# Side-chain swaps in a nanobody against a Methylocaldum response regulator

The target is a response regulator receiver protein from Methylocaldum, possibly a single domain of it.

Target sequence: MCRILIVDDNASFRRSLKAFLSSEFARFGIAEAENGEAAMRIIDRSRPELIFMDIKLPDENGLALTRKIKEVYSPAVIILTSYDAIEYREAASACGADYFLSKDAASGAEISKLVQSCLTDSGS

Starting nanobody, numbered sequentially along the chain: QVQLVESGGGLVQAGGSLRLSCAVSGRTRRIRFMGWFRQAPGKEREFVAGIDTVLGTTYVADSAKGRFTISRDNAKNSVYLQMDSLKPEDTALYYCAAANHAISGLYPRPEYYDYWGQGTQVTVSS

The two are predicted to dock like this:
Amino acid sequence: MCRILIVDDNASFRRSLKAFLSSEFARFGIAEAENGEAAMRIIDRSRPELIFMDIKLPDENGLALTRKIKEVYSPAVIILTSYDAIEYREAASACGADYFLSKDAASGAEISKLVQSCLTDSGS
Amino acid sequence: QVQLVESGGGLVQAGGSLRLSCAVSGRTRRIRFMGWFRQAPGKEREFVAGIDTVLGTTYVADSAKGRFTISRDNAKNSVYLQMDSLKPEDTALYYCAAANHAISGLYPRPEYYDYWGQGTQVTVSS
Repeated sequence: MCRILIVDDNASFRRSLKAFLSSEFARFGIAEAENGEAAMRIIDRSRPELIFMDIKLPDENGLALTRKIKEVYSPAVIILTSYDAIEYREAASACGADYFLSKDAASGAEISKLVQSCLTDSGS
Repeated sequence: QVQLVESGGGLVQAGGSLRLSCAVSGRTRRIRFMGWFRQAPGKEREFVAGIDTVLGTTYVADSAKGRFTISRDNAKNSVYLQMDSLKPEDTALYYCAAANHAISGLYPRPEYYDYWGQGTQVTVSS
């Protein structure tokens, strides 16, 4: 069962992020989805505790998907995207996202700290 | 349920210092950002300083840069605002606030905070 889900249509980025997270967190199962439909199938089966969500997906808006997910259960959602205007940050807040990171600005160290916070908090 | 309780306010002469404390209790595990705001009579509530509770990044409003420092004591679940070189213009009711998210660029906006304290009065005499 996966604990982390990466939702992003860019296969190169998605695989790079998965490789990084696997090297940092070897014990966590990590799933990938290239679109919203695939993401929802994984969520129905395994209810990942942490979701990295891109805004622009081929079949729907990742912010709208985040709102839908939050209506069902309460995963941590990190918006991780190339679209870094204030309007996207406002919409991310409105949909219940927990963090907003720019793909261009986020560091591996920041991502690692956030993963540890989101998953280690579930034990308490 | 999260409760925030401020302390450390009072009367101080211009040029003096005060240290404000915010004690945080309840269901704190999802708090991602904490901030200090202030409100003078007849004015809007304004951001003073904030801290990302996971990444540790701090933010200080331009009016307070170089004079105020925000810090956090993880062991005590407390956030502090050290205020140095106080001016009469700093006179205000100071509020601690907390949010279940840390979306940078939004932290100066009061509407993005989920929990608020009752406030502690700071009065700076000339």

All structures and binding outcomes here are predictions from modeled complexes, not measurements.

## Trial 1: A102N

The binder's A102, in CDR3, makes a backbone-to-backbone hydrogen bond with target D98 and rests against target Y99. With asparagine here, predicted binding is reduced, and the starting design stays.

N102 keeps those contacts and also reaches target F100, hydrogen bonding to its backbone. However, binder H101 loses target D98 and binder I103 loses target A92, suggesting that the larger side chain displaces its neighbors.

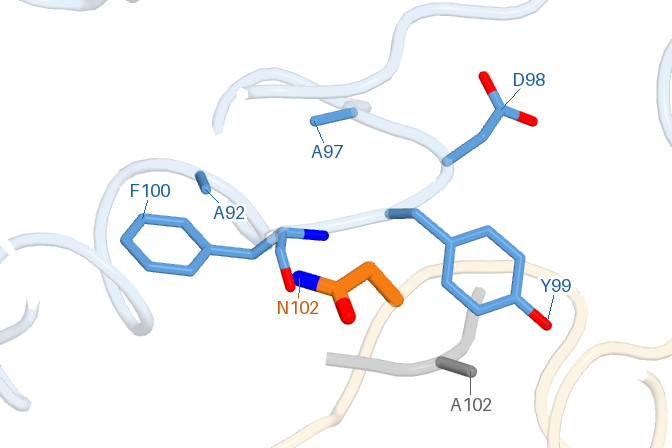
A102N beside target D98, Y99 and F100, with the old side chain gray, the new one orange and target residues blue. Throughout, dashed lines are the polar contacts of just the one model drawn; the text goes by what most predictions agree on, which may be fewer bonds.

## Trial 2: L106N

In CDR3, L106 lies against target E90. The swap to asparagine ranks far lower.

The model finds no reliable placement for the binder. Leucine may cover the nonpolar stem of the glutamate in a way that a polar amide cannot.

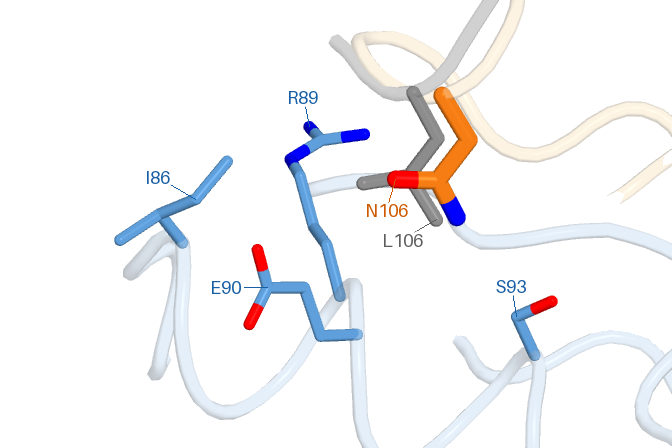
L106N with target I86, R89, E90 and S93.

## Trial 3: H101Q and A102N

These CDR3 swaps replace H101, which leans on target D98, and A102, which contacts target D98 and Y99. Predicted binding is improved, and both are carried forward.

Q101 hydrogen bonds to the side chain of target S93 and the backbones of S93 and A97. N102 keeps alanine's contacts, and binder R32 gains a salt bridge with target D98. Only H101Q separates this design from trial 1, so glutamine makes the difference, probably through its flexible, hydrogen-bonding amide. Whether N102 helps alongside it is unknown.

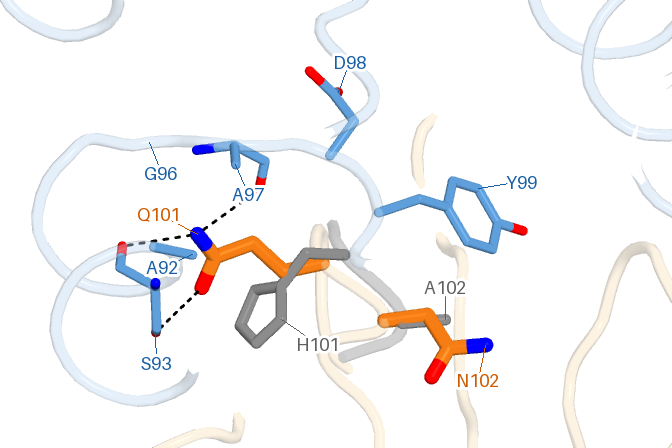
H101Q and A102N with target S93, A97, D98 and Y99.

## Trial 4: R32S and L106S

R32, in CDR1, sits against target D98 and Y99 and forms a salt bridge with D98, while L106 touches target E90. Changing both to serine is expected to reduce affinity sharply.

No convincing complex emerges. Serine offers neither arginine's charge nor leucine's nonpolar surface, but the blame cannot be divided between the swaps.

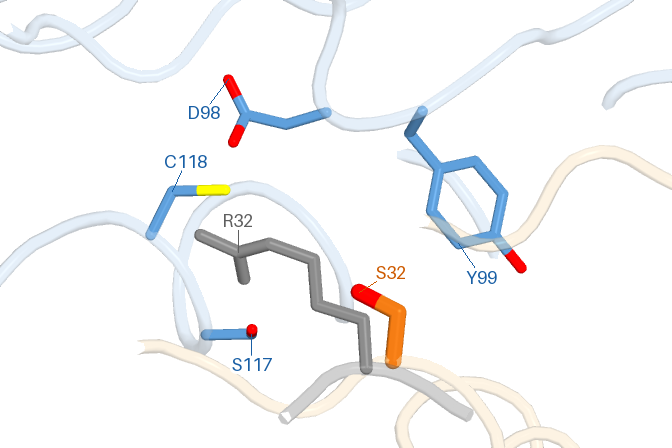
R32S with target D98, Y99, S117 and C118.

## Trial 5: N100F and G105V

In CDR3, N100 only grazes target D98, and G105 brushes target I86 and R89. This pair is predicted to be highly damaging.

F100 of the binder still hardly meets D98, while V105 settles against R89. In CDR1, R30 moves away from target K70, and both R30 and R32 lose their salt bridges to D98. Added bulk may shift the loops, though either swap could be responsible.

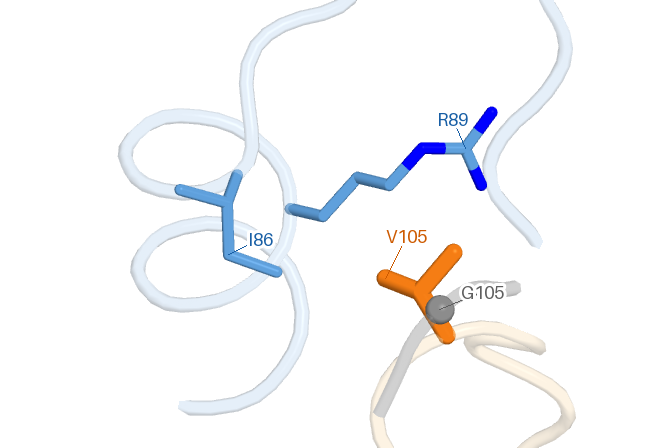
G105V with target I86 and R89.

## Trial 6: T57S

T57, in CDR2, has no lasting contact with the target. With serine, predicted binding is essentially unchanged, and the swap is not kept.

S57 also stays clear of the target, so the missing methyl group probably matters little.

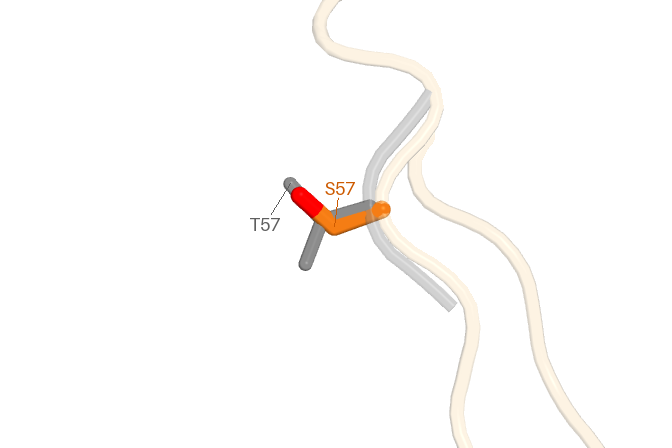
T57S, with no target residue near enough to draw.

## Trial 7: D52G

D52, in CDR2, hydrogen bonds to target Y99 in the starting design but has no stable contact in the best design so far. The glycine variant is far inferior by the score, so aspartate stays.

The binder's placement becomes uncertain. The contacts do not explain why.

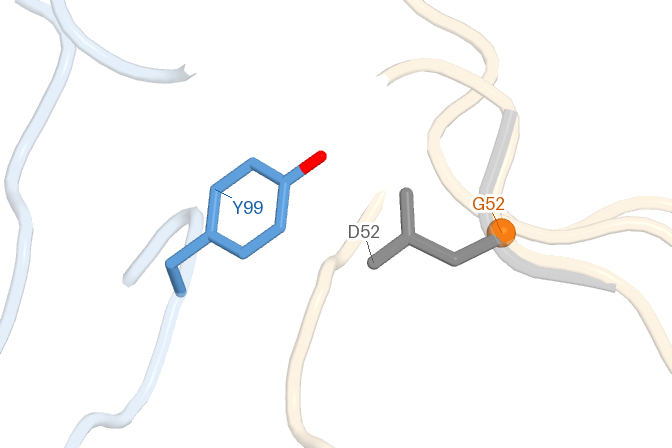
D52G near target Y99, with the variant overlaid on the earlier design's pose.

## Trial 8: L106Y

Tyrosine now replaces the CDR3 leucine that rests on target E90. Predicted binding is greatly reduced.

The model cannot settle on a complex. A broad ring with a hydroxyl group may fit poorly where a compact, branched side chain sits.

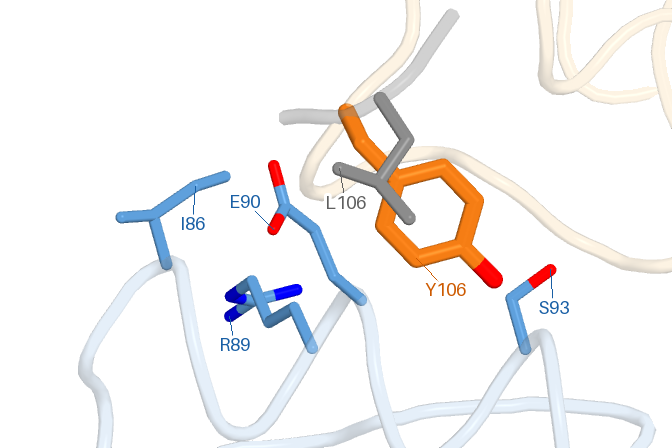
L106Y with target I86, R89, E90 and S93.

## Trial 9: L106E

The same leucine, beside target E90, becomes glutamate. This design ranks far below the best design so far.

Again there is no dependable binding geometry. Repulsion from E90 could contribute, but neutral asparagine and tyrosine also fare badly, so the likelier common cause is the loss of leucine's shape and nonpolar character.

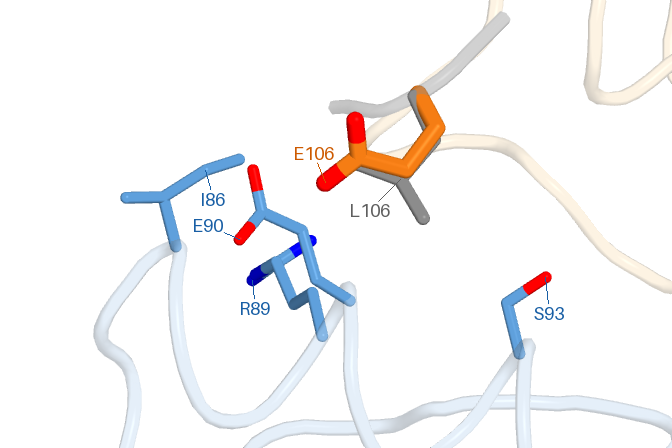
L106E near target R89 and E90, with the variant overlaid on the earlier design's pose.

## Trial 10: N100R

N100, in CDR3, makes only glancing contact with target D98. Arginine is predicted to be advantageous and is carried forward.

R100 likewise hardly touches D98, so direct contacts do not account for the gain. Longer-range attraction to that acidic residue, or an effect on loop shape, is possible.

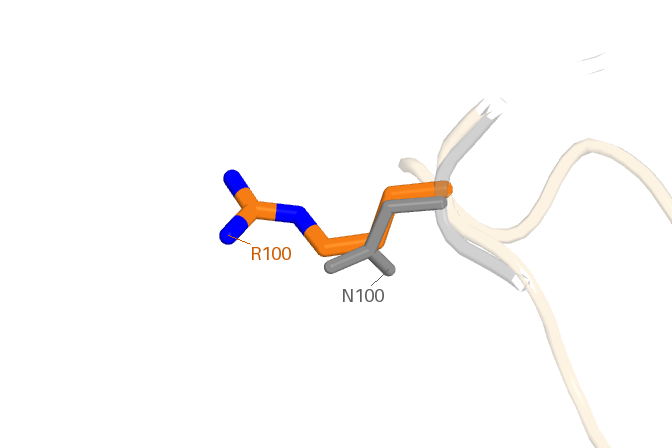
N100R, with no target residue near enough to draw.

## Trial 11: D52G

With R100 in the binder, D52 of CDR2 just brushes target Y99. Swapping it for glycine is expected to enhance affinity, and G52 joins the best design so far.

G52 has no lasting target contact, but binder R32 gains a hydrogen bond to Y99. Removing the aspartate may free the arginine to make it. The same swap ranks far lower in trial 7, where the only difference is N100 in place of R100, so its predicted effect depends on the surrounding sequence.

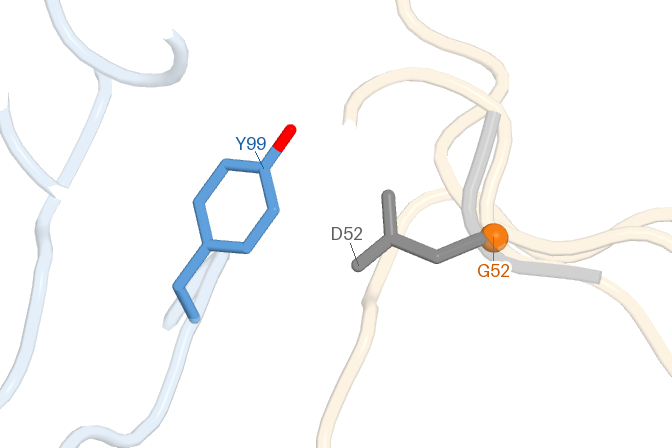
D52G near target Y99.

## Trial 12: R32N

R32, in CDR1, now lies against target D98 and Y99, with a salt bridge to the first and a hydrogen bond to the second. Asparagine is predicted to be severely damaging.

No trustworthy complex results. Like serine in trial 4, asparagine is short and uncharged, and probably cannot serve both target residues as arginine does.

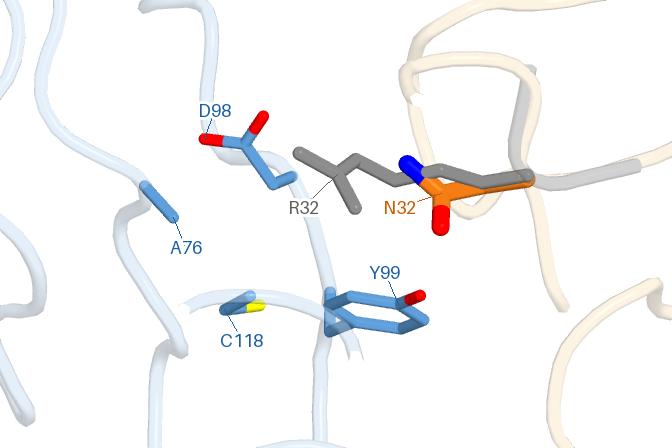
R32N near target D98 and Y99, with the variant overlaid on the earlier design's pose.

## Trial 13: I103F

I103, in CDR3, nestles among target R89, A92, S93 and F100. With phenylalanine, the design is far inferior by the score.

F103 keeps these partners and adds target A97 and Y99. Elsewhere, binder R29 meets target D121, binder L106 meets target R89, and binder Y112 meets target S93. These added contacts do not explain the drop, although the ring may be too large to sit comfortably in isoleucine's place.

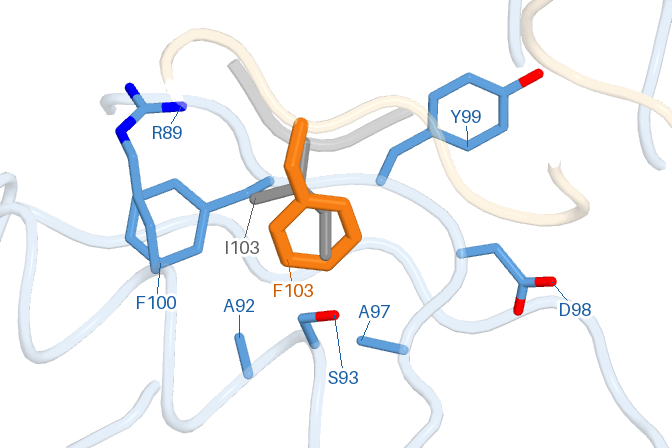
I103F among target R89, A92, S93, A97, Y99 and F100.

## Trial 14: Q101M

Q101, in CDR3, hydrogen bonds to target S93 and the backbone of target A97. Methionine is expected to reduce affinity greatly.

The model gives no reliable docking. Methionine has similar reach but lacks the amide, which suggests that hydrogen bonding matters more here than filling space.

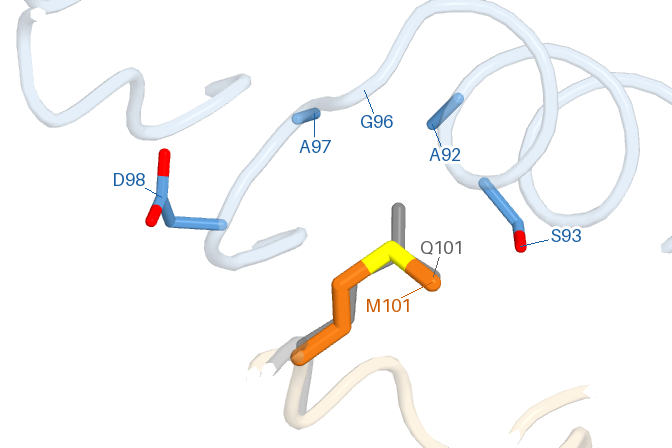
Q101M with target S93, G96, A97 and D98.

## Trial 15: Q101H and R109Q

In CDR3, Q101 bonds to target S93 and A97, while R109 lies along target E90 and forms a salt bridge with it. Restoring histidine at 101 and placing glutamine at 109 ranks far lower.

The binder has no well-defined placement. The pair gives up both glutamine's amide at 101 and the charge facing E90, and this trial cannot separate their costs.

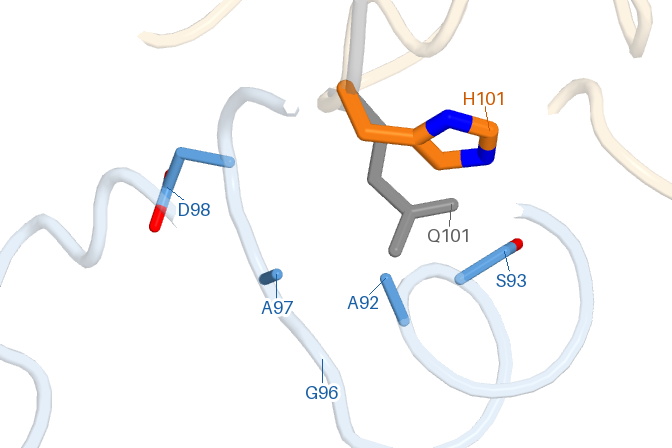
Q101H with target S93, G96, A97 and D98.

## Trial 16: G105W

G105, in CDR3, lightly touches target I86. With tryptophan, predicted binding is strongly reduced.

No credible complex forms in the model. The loop may need glycine's small size or backbone freedom, which would also fit the valine-containing design of trial 5.

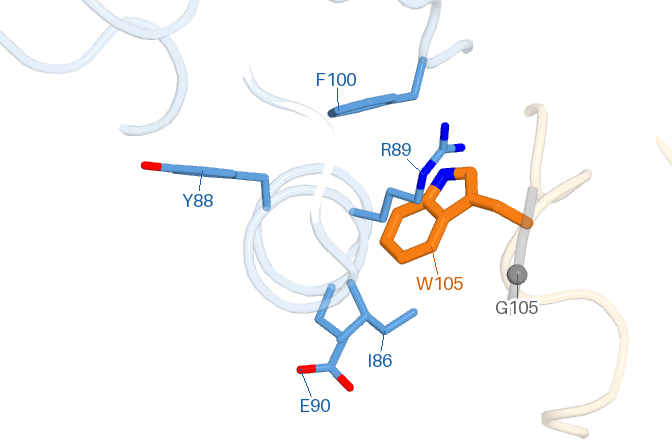
G105W near target I86, R89 and E90, with the variant overlaid on the earlier design's pose.

## Trial 17: Q101T

Threonine replaces the CDR3 glutamine that bonds to target S93 and A97. The variant ranks lower and is not kept.

T101 rests on target D98 instead, and binder S104 gains a hydrogen bond to target R89. Threonine is polar but probably too short to reach glutamine's partners.

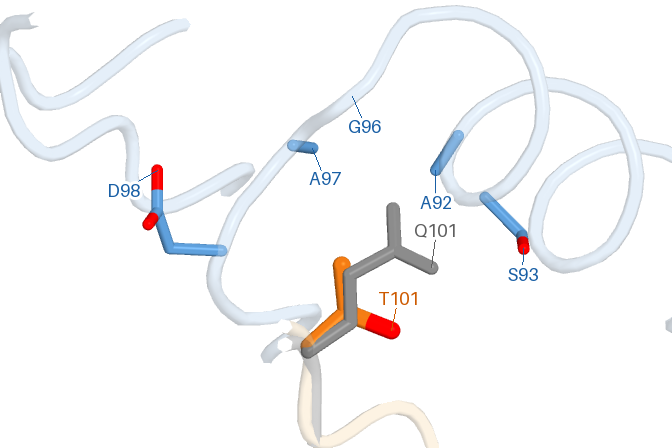
Q101T with target S93, A97 and D98.

## Trial 18: R30D

R30, in CDR1, lies against target S74 and hydrogen bonds to its backbone, close to the like charge of target K70. Aspartate is predicted to be very damaging.

D30 makes no persistent target contact, even with K70. It probably lacks arginine's reach, and it cannot donate the same hydrogen bond.

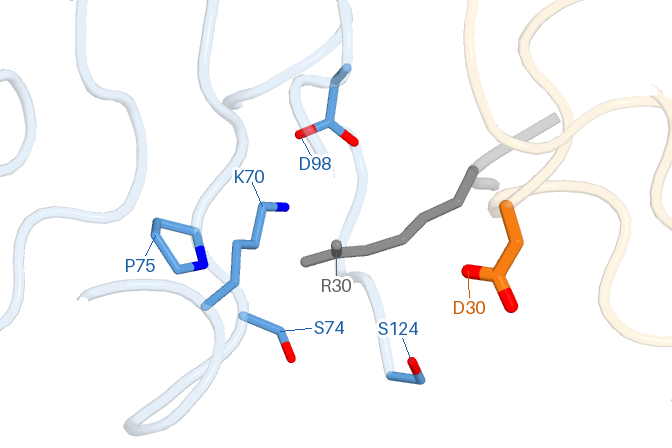
R30D with target K70, S74, P75 and D98.

## What this target wants from a binder

The best design overall comes from trial 11 and carries D52G, N100R, H101Q and A102N. It ranks far higher than the start, and its interface is predicted with confidence.

Final sequence: QVQLVESGGGLVQAGGSLRLSCAVSGRTRRIRFMGWFRQAPGKEREFVAGIGTVLGTTYVADSAKGRFTISRDNAKNSVYLQMDSLKPEDTALYYCAAARQNISGLYPRPEYYDYWGQGTQVTVSS

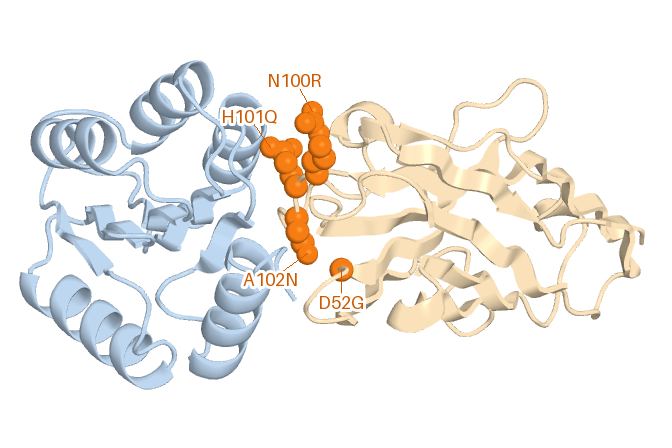
The final complex, with the target pale blue, the binder pale orange and side chains that differ from the start as orange spheres.

The predictions favor a CDR3 that combines hydrogen bonds with moderately sized nonpolar side chains. Glutamine at 101 reaches target S93 and A97, while the backbone at 102 pairs with target D98. Isoleucine suits 103, among target R89, A92, S93 and F100, and leucine suits 106, against target E90. The backbone of binder S104 bonds to target R89, and binder R109 pairs with target E90, though neither is swapped alone.

In CDR1, the predictions favor long, positive side chains: R30 at target S74, and R32 at target D98 and Y99. In CDR2, V54 and L55 cover the target helix around K113, but no alternatives are tested. Arginine is preferred at binder position 100, and glycine at 52 is favored only in its company.

The models argue against aromatic bulk at 103 or 105, polar replacements at 106, shortening or neutralizing the CDR1 arginines, and giving up the amide at 101. They also warn that extra contacts need not improve predicted binding, and that a swap's effect can reverse when another position changes.